Student: The target is a DUF1330 domain-containing protein from Bacteroidota: MVTITQFVYVKPGKEEIFQQFESLVLPLIPQYNGKLLLRLRTGPEQLIEGDLEAPYEVHLVSFESEADLAAYMADQTREQNLYLKEESILKVMTVRQP

The starting antibody Fv, numbered sequentially along each chain, is: VH: QVQLKESGPGLVAPSQSLSITCTVSGFSLTDYGVNWVRQPPGKGLEWLGMILGEEYTFYNSALKSRLSISKDNSKSQVFLKMNSLHTDDTARYYCARLFKSASAYWGQGTTLTVSS VL: DIQMTQSPASLSASVGETVTITCRASGNVYNNLAWYQQKQGKSPQLLVYYASNLADGVPSRFSGSGSGTQYSLKINSLQPEDFGSYYCQHHVGGRFTFGGGTKLEIK

Modelled complex:
């Protein structure tokens, strides 16, 4: 079981492109024995305290194995649409669960 | 204030091509995407396609071979082209601005009749 | 492609009643689901986005709910201006797909 938390930062004004990317790639997760456990929208108003900026979204995702995660990341539909990620995502901070 | 207005030919013969222009104001086409949606008389809504970003286009899979969407940012215009028309393409055609995985601002629509 | 089944296709109700319209998807739509109202002869108007968020200016008697494959629009205390057609729509797989619609008649 691999569980990751992704803090997704989106470029200002590129939220619609990010949403298009999500619509294409989130449905792929179950095909690779994955599960989207949590998807949160956040913003500056949700930031109570801390030195990091609020992310645009937080995703908690699990896969049954490292091989499943790797296969998802290499999915042909995902690869064909990576230009949407590159246009919209400023950065992703990824944390693995123990 | 956000506004969209569709303009098209009104009546077209079968096998010909459709060209509809969506003229927008109150927002920039570089910042917001536009959906195209049609509605046959007495029937439901059908999404046709979308343009967003620099000029990324996505289409209804059943219609993709006949559709082309483009834009001119400097004229604030989006263009829908549909080839090989048949009478089933008779509908009211709308353009609408994207908003949060939906469409919040709609034009009034323009009617296309495909008839011999 | 993820299909949308909207029910009922038509519905009659009295002013003051509460009604629920449902949409069922053939796969998870990840709360990327919207509801629209269309009055006869008019353009559609957005009611709900992201399954449960009311669009600006929409009366609080409208509410959206659901997750996964099943979503609902609830209209409390129907008013005469609420009659018309209602559509759900998902944004999944790079596509925007509408349900078949529900015609709401007020008696």
């Amino acid at each position: 079981m691999v569980t990751i938390t992704q803090f997704v930062y989106v470029k200002p004004g590129k939220e619609e492109i990010f949403q298009q990317f999500e619509s294409l790639v989130l449905p792929l997760i179950p095909q690779y024995n994955g599960k989207l456990l949590l998807r949160l929208r956040t913003g500056p108003e949700q930031l109570i305290e801390g030195d990091l900026e609020a992310p645009y979204e937080v995703h908690l995702v699990s896969f049954e194995s490292e091989a499943d995660l790797a296969a998802y990341m290499a999915d042909q539909t995902r690869e064909q649409n990576l230009y949407l990620k590159e246009e919209s995502i400023l950065k992703v901070m990824t944390v693995r669960q123990p | 204030q956000v506004q969209l207005k569709e303009s098209g030919p009104g009546l077209v013969a079968p096998s010909q091509s459709l060209s509809i222009t969506c003229t927008v104001s109150g927002f920039s086409l570089t910042d917001y995407g536009v959906n195209w949606v049609r509605q046959p008389p007495g029937k439901g809504l059908e999404w046709l396609g979308m343009i967003l970003g620099e000029e990324y286009t996505f289409y209804n899979s059943a219609l993709k071979s006949r559709l082309s969407i483009s834009k001119d940012n400097s004229k604030s215009q989006v263009f829908l082209k549909m080839n090989s028309l048949h009478t089933d393409d008779t509908a009211r055609y709308y353009c609408a601005r994207l908003f949060k995985s939906a469409s919040a601002y709609w034009g009034q629509g323009t009617t296309l009749t495909v008839s011999s | 492609d993820i299909q949308m089944t909207q029910s009922p296709a038509s519905l009659s109700a009295s002013v003051g009643e509460t009604v629920t319209i449902t949409c069922r998807a053939s796969g998870n739509v990840y709360n990327n689901l919207a509801w629209y109202q269309q009055k006869q002869g008019k353009s559609p108007q957005l009611l709900v986005y992201y399954a449960s968020n009311l669009a600006d200016g929409v009366p609080s008697r409208f509410s959206g709910s659901g997750s996964g494959t099943q979503y609902s629009l609830k209209i409390n205390s129907l008013q005469p201006e609420d009659f018309g057609s209602y559509y759900c729509q998902h944004h999944v797989g790079g596509r925007f797909t509408f349900g078949g619609g529900t015609k709401l008649e007020i008696k």

Tutor: All structures and binding changes here are computed predictions, not lab measurements.

Student: In the first trial, does heavy-chain Phe99 to Met, in CDR-H3, make binding tighter or looser?

Tutor: Much looser, by prediction. Phe99 only grazes the target's Glu16, yet with Met no reliable pose emerges. So slight a contact doesn't explain the loss; perhaps the ring supports the loop's shape.

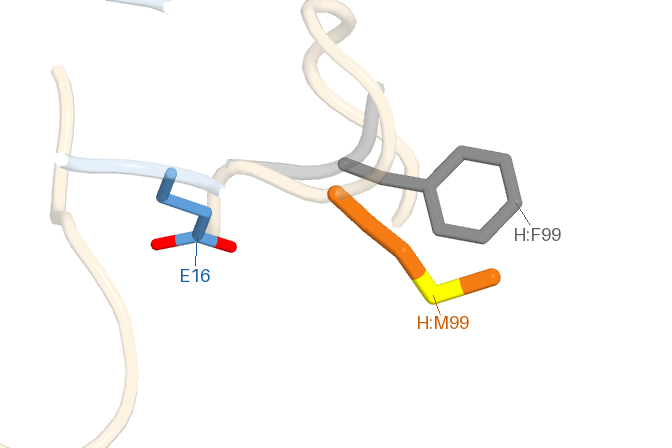
Heavy-chain Phe99 to Met near target Glu16, with the old side chain gray, the new one orange and target residues blue. The close-ups each come from a single predicted structure, whose polar contacts are dashed; the text goes by what most predictions agree on, which may be fewer bonds.

Student: Does heavy-chain Ser101 to Val, in the same loop, improve binding?

Tutor: No, predicted binding is far worse. Ser101's backbone hydrogen-bonds to target Gln19, while the Val variant can't be placed with confidence. A branched, nonpolar side chain may suit this loop poorly.

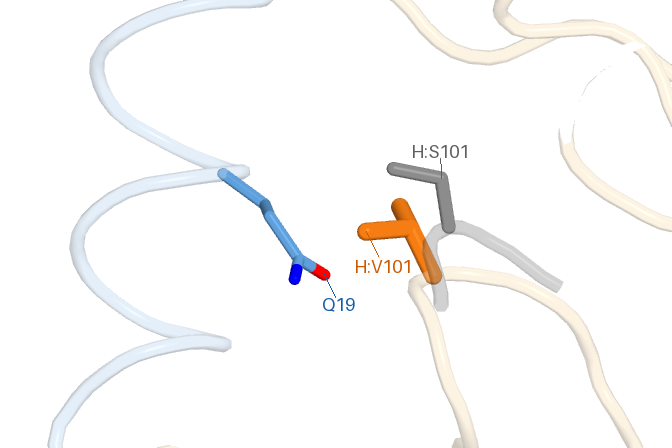
Heavy-chain Ser101 to Val, with target Gln19.

Student: Is heavy-chain Gly33 to Glu, in CDR-H1, an improvement or a regression?

Tutor: A large predicted regression, with no dependable pose. Gly33's backbone hydrogen-bonds to target Glu16. A side chain probably crowds that close approach, and this one also brings a like charge.

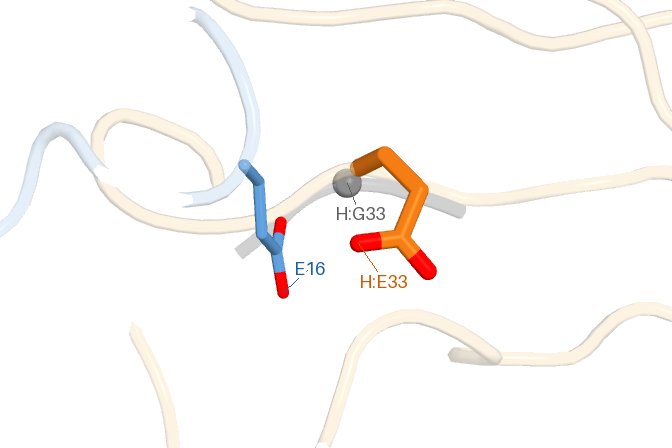
Heavy-chain Gly33 to Glu, with target Glu16.

Student: Does heavy-chain Ser101 to Ala favour binding or disfavour it?

Tutor: The prediction strongly disfavours it and leaves the pose uncertain. Ala is small and could keep the backbone bond to target Gln19, so neither bulk nor that contact explains this. Both Ala and Val lack serine's hydroxyl, which may steady the loop.

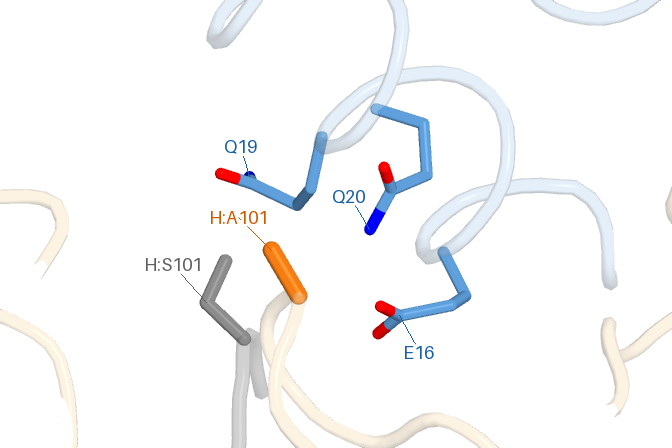
Heavy-chain Ser101 to Ala, with target Glu16, Gln19 and Gln20.

Student: Does heavy-chain Tyr56 to Asn, in CDR-H2, tighten or loosen binding?

Tutor: It is expected to loosen it greatly. Tyr56 rests against the target's Tyr83 and Leu84, and with Asn the complex is unresolved. A short, polar amide probably can't cover that hydrophobic helix surface.

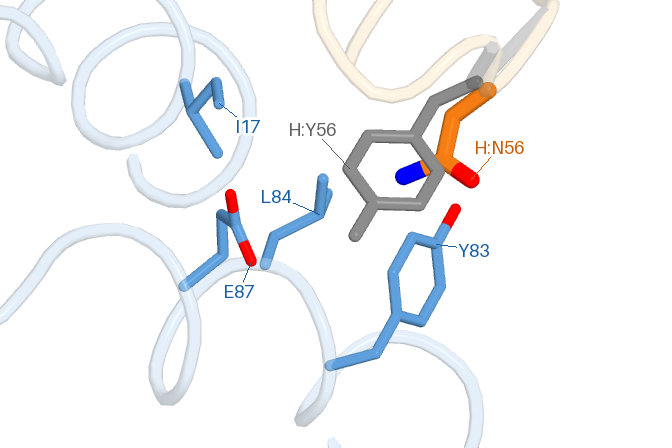
Heavy-chain Tyr56 to Asn, with target Ile17, Tyr83, Leu84 and Glu87.

Student: Does nearby heavy-chain Phe58 to Ser bind better?

Tutor: No, modelled binding drops sharply. The ring lies against target Gln20 and Leu84, whereas the Ser variant has no convincing pose. Serine likely leaves that space unfilled.

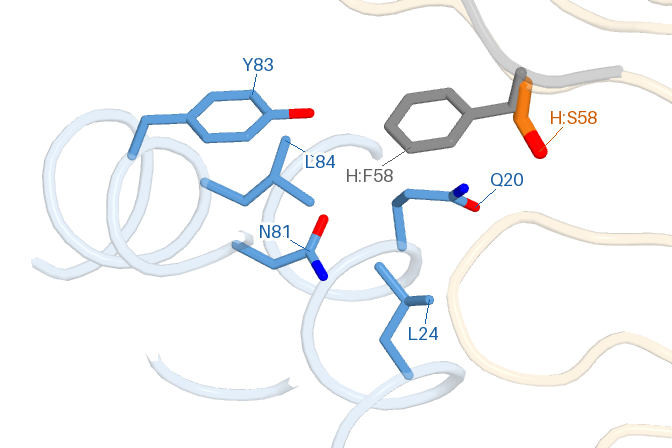
Heavy-chain Phe58 to Ser, with target Gln20, Leu24 and Leu84.

Student: Is heavy-chain Leu98 to Trp, in CDR-H3, a step forward or back?

Tutor: A long step back, as computed. Leu98 packs against target Glu16, and Trp yields no trustworthy arrangement, possibly because its double ring is too large. The starting Fv remains the working design.

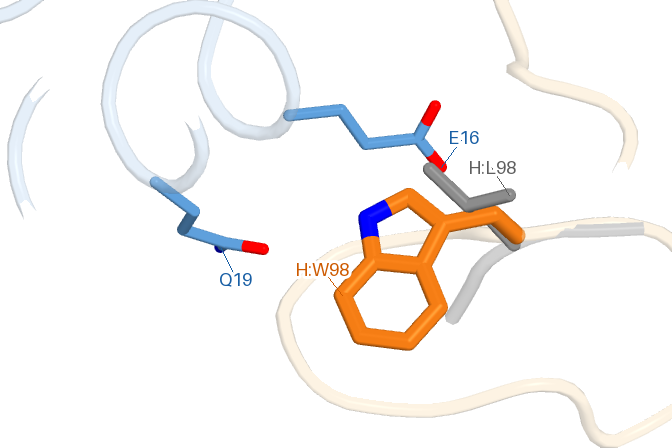
Heavy-chain Leu98 to Trp, with target Glu16 and Gln19.

Student: Does heavy-chain Tyr56 to Met favour or disfavour binding?

Tutor: It favours predicted binding and joins the working design. Met keeps the contacts with target Tyr83 and Leu84 and adds Ile17 and Glu87. A flexible, nonpolar chain may fit these helices better than a rigid ring or short amide. The gain comes even though light-chain His91 loses its packing against target Gln20 and its hydrogen bond to target Ser23.

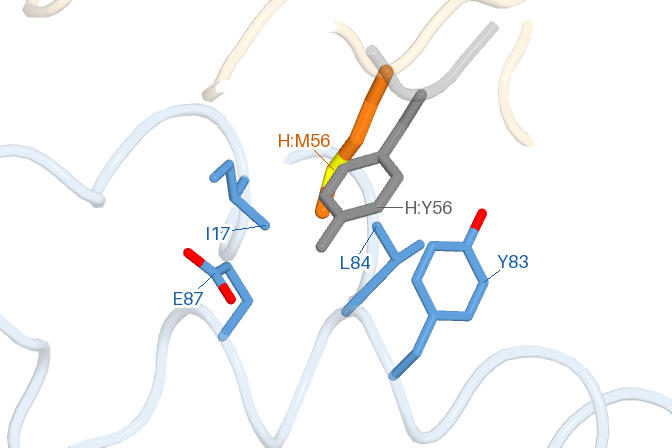
Heavy-chain Tyr56 to Met, with target Ile17, Tyr83, Leu84 and Glu87.

Student: With light-chain Val92 to Ile, in CDR-L3, is binding tighter or looser than the working design's?

Tutor: Tighter, by prediction, so the mutation is kept. In the working design, Val only brushes target Ser23 and Pro27; Ile packs against Pro27. Its extra carbon plausibly closes the gap to proline's nonpolar ring.

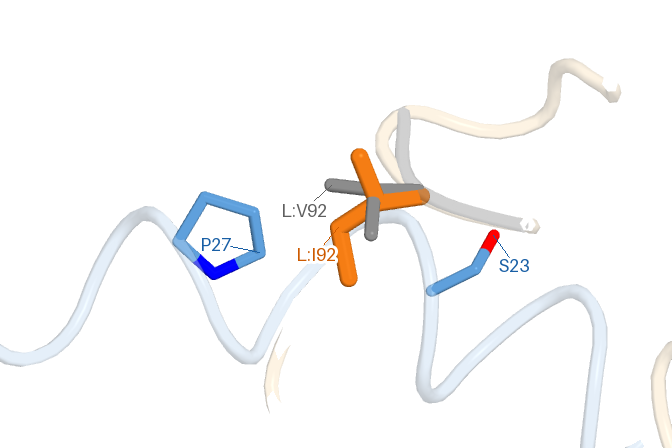
Light-chain Val92 to Ile, with target Ser23 and Pro27.

Student: Does light-chain Tyr30 to Phe, in CDR-L1, improve binding?

Tutor: Yes, computed binding goes up, and Phe is carried forward. Removing the hydroxyl costs a hydrogen bond to the backbone of target Leu26. But the ring still sits against target Leu26, Pro27 and Leu36 and now meets Pro30, while the backbone bond to target Arg39 persists. This nonpolar patch seems to reward packing more than the hydroxyl's bond.

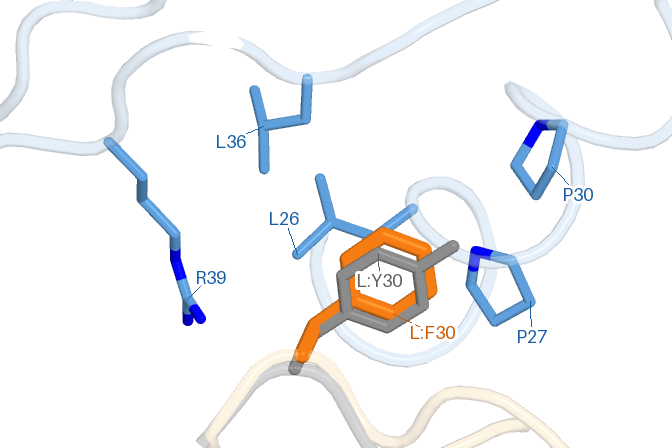
Light-chain Tyr30 to Phe, with target Leu26, Pro27, Pro30, Leu36 and Arg39.

Student: Is heavy-chain Leu52 to Met, in CDR-H2, an improvement or a regression?

Tutor: A large modelled regression, so Leu stays. Leu contacts target Glu16 and Ile17, whereas Met lies against Gln20, Leu24 and Leu84. That change of partners suggests a shifted pose, and that leucine's branched shape helps seat the antibody.

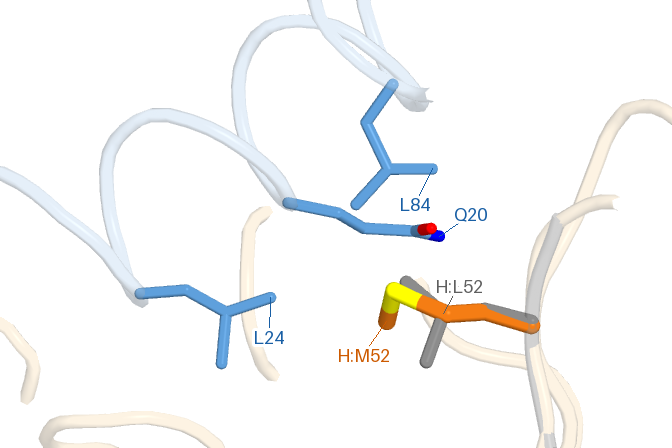
Heavy-chain Leu52 to Met, with target Gln20, Leu24 and Leu84.

Student: Does heavy-chain Gly33 to Tyr help binding or hinder it?

Tutor: It is predicted to hinder it severely. Glycine's backbone bonds to target Glu16, while Tyr gives no credible pose. Since neutral Tyr fails as Glu does, lack of room is a likelier shared cause than charge.

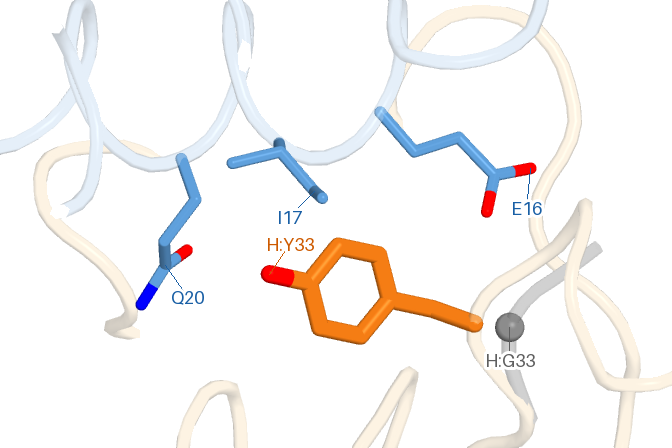
Heavy-chain Gly33 to Tyr, with target Glu16, Ile17 and Gln20.

Student: Does light-chain Gly94 to Arg, in CDR-L3, bind more tightly or more loosely?

Tutor: Far more loosely in the prediction, with the pose in doubt. Gly94's backbone hydrogen-bonds to target Gln20 and Ser23. So close to the helix, there is probably no space for arginine.

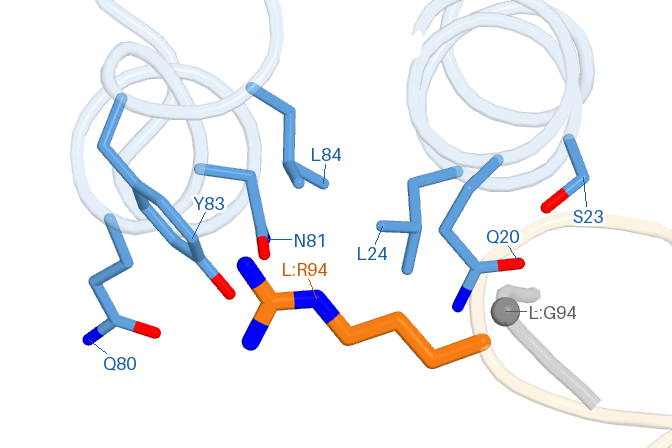
Light-chain Gly94 to Arg, with target Gln20, Ser23, Leu24 and Leu84.

Student: Does its neighbour, light-chain Gly93 to Trp, make binding better?

Tutor: No, expected binding is much worse. Gly93 and target Ser23 hydrogen-bond backbone to backbone, and the Trp variant finds no clear placement. Trp may block that approach or resist a bend that glycine allows.

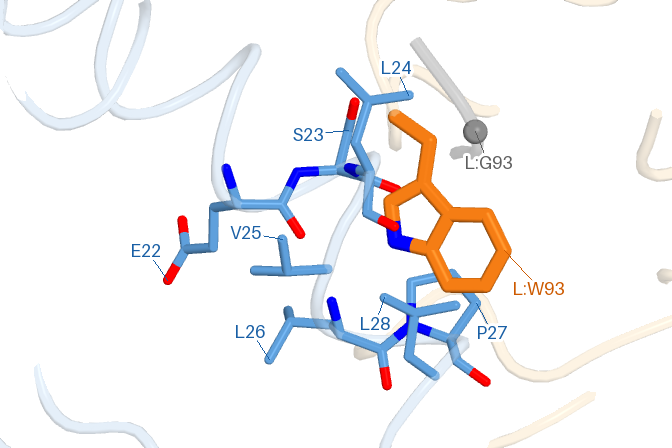
Light-chain Gly93 to Trp, with target Ser23, Leu24, Leu26 and Pro27.

Student: Is heavy-chain Leu52 to Phe a gain or a loss?

Tutor: A large predicted loss. Leucine's packing against target Glu16 and Ile17 gives way to an uncertain pose. Both Phe and Met are hydrophobic, so shape appears to matter here.

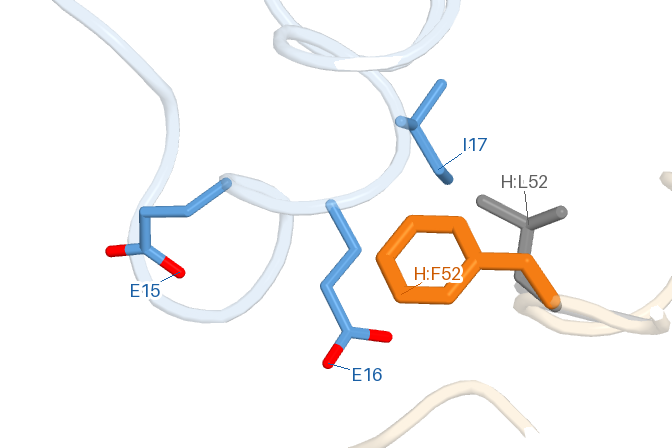
Heavy-chain Leu52 to Phe, with target Glu15, Glu16 and Ile17.

Student: Which design is best overall?

Tutor: The one combining heavy-chain Tyr56 to Met with light-chain Val92 to Ile and Tyr30 to Phe. It is predicted to bind far better than the start, with a confidently modelled interface.

Its sequence is: VH: QVQLKESGPGLVAPSQSLSITCTVSGFSLTDYGVNWVRQPPGKGLEWLGMILGEEMTFYNSALKSRLSISKDNSKSQVFLKMNSLHTDDTARYYCARLFKSASAYWGQGTTLTVSS VL: DIQMTQSPASLSASVGETVTITCRASGNVFNNLAWYQQKQGKSPQLLVYYASNLADGVPSRFSGSGSGTQYSLKINSLQPEDFGSYYCQHHIGGRFTFGGGTKLEIK

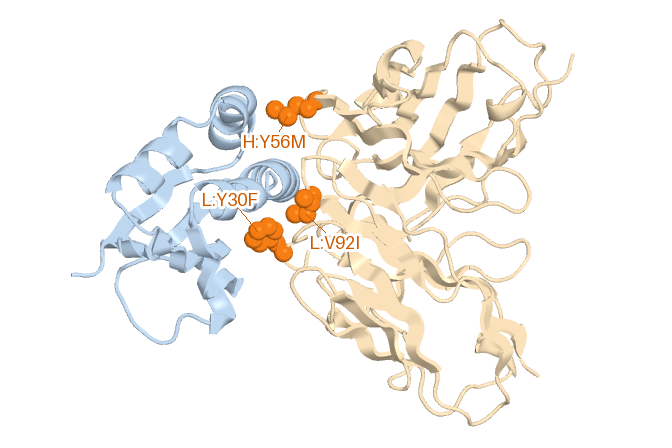
The final complex, with the target pale blue, the antibody pale orange and the mutated side chains as orange spheres.

Student: What does this target want from a binder?

Tutor: The predictions favour well-fitted nonpolar side chains against its helices: flexible Met at heavy-chain 56 for target Ile17, Tyr83 and Leu84, and Ile at light-chain 92 and Phe at light-chain 30 around target Pro27. They also favour keeping heavy-chain Leu52, Phe58 and Leu98 for packing, and glycine at heavy-chain 33 and light-chain 93 and 94, where the backbone bonds to target Glu16, Gln20 and Ser23.

They argue against putting large side chains on those glycines, reshaping those leucines, or trading the rings at heavy-chain 56 and 58 for small polar groups. Heavy-chain Phe99 and Ser101 also look best left alone, although their side chains show little contact with the target.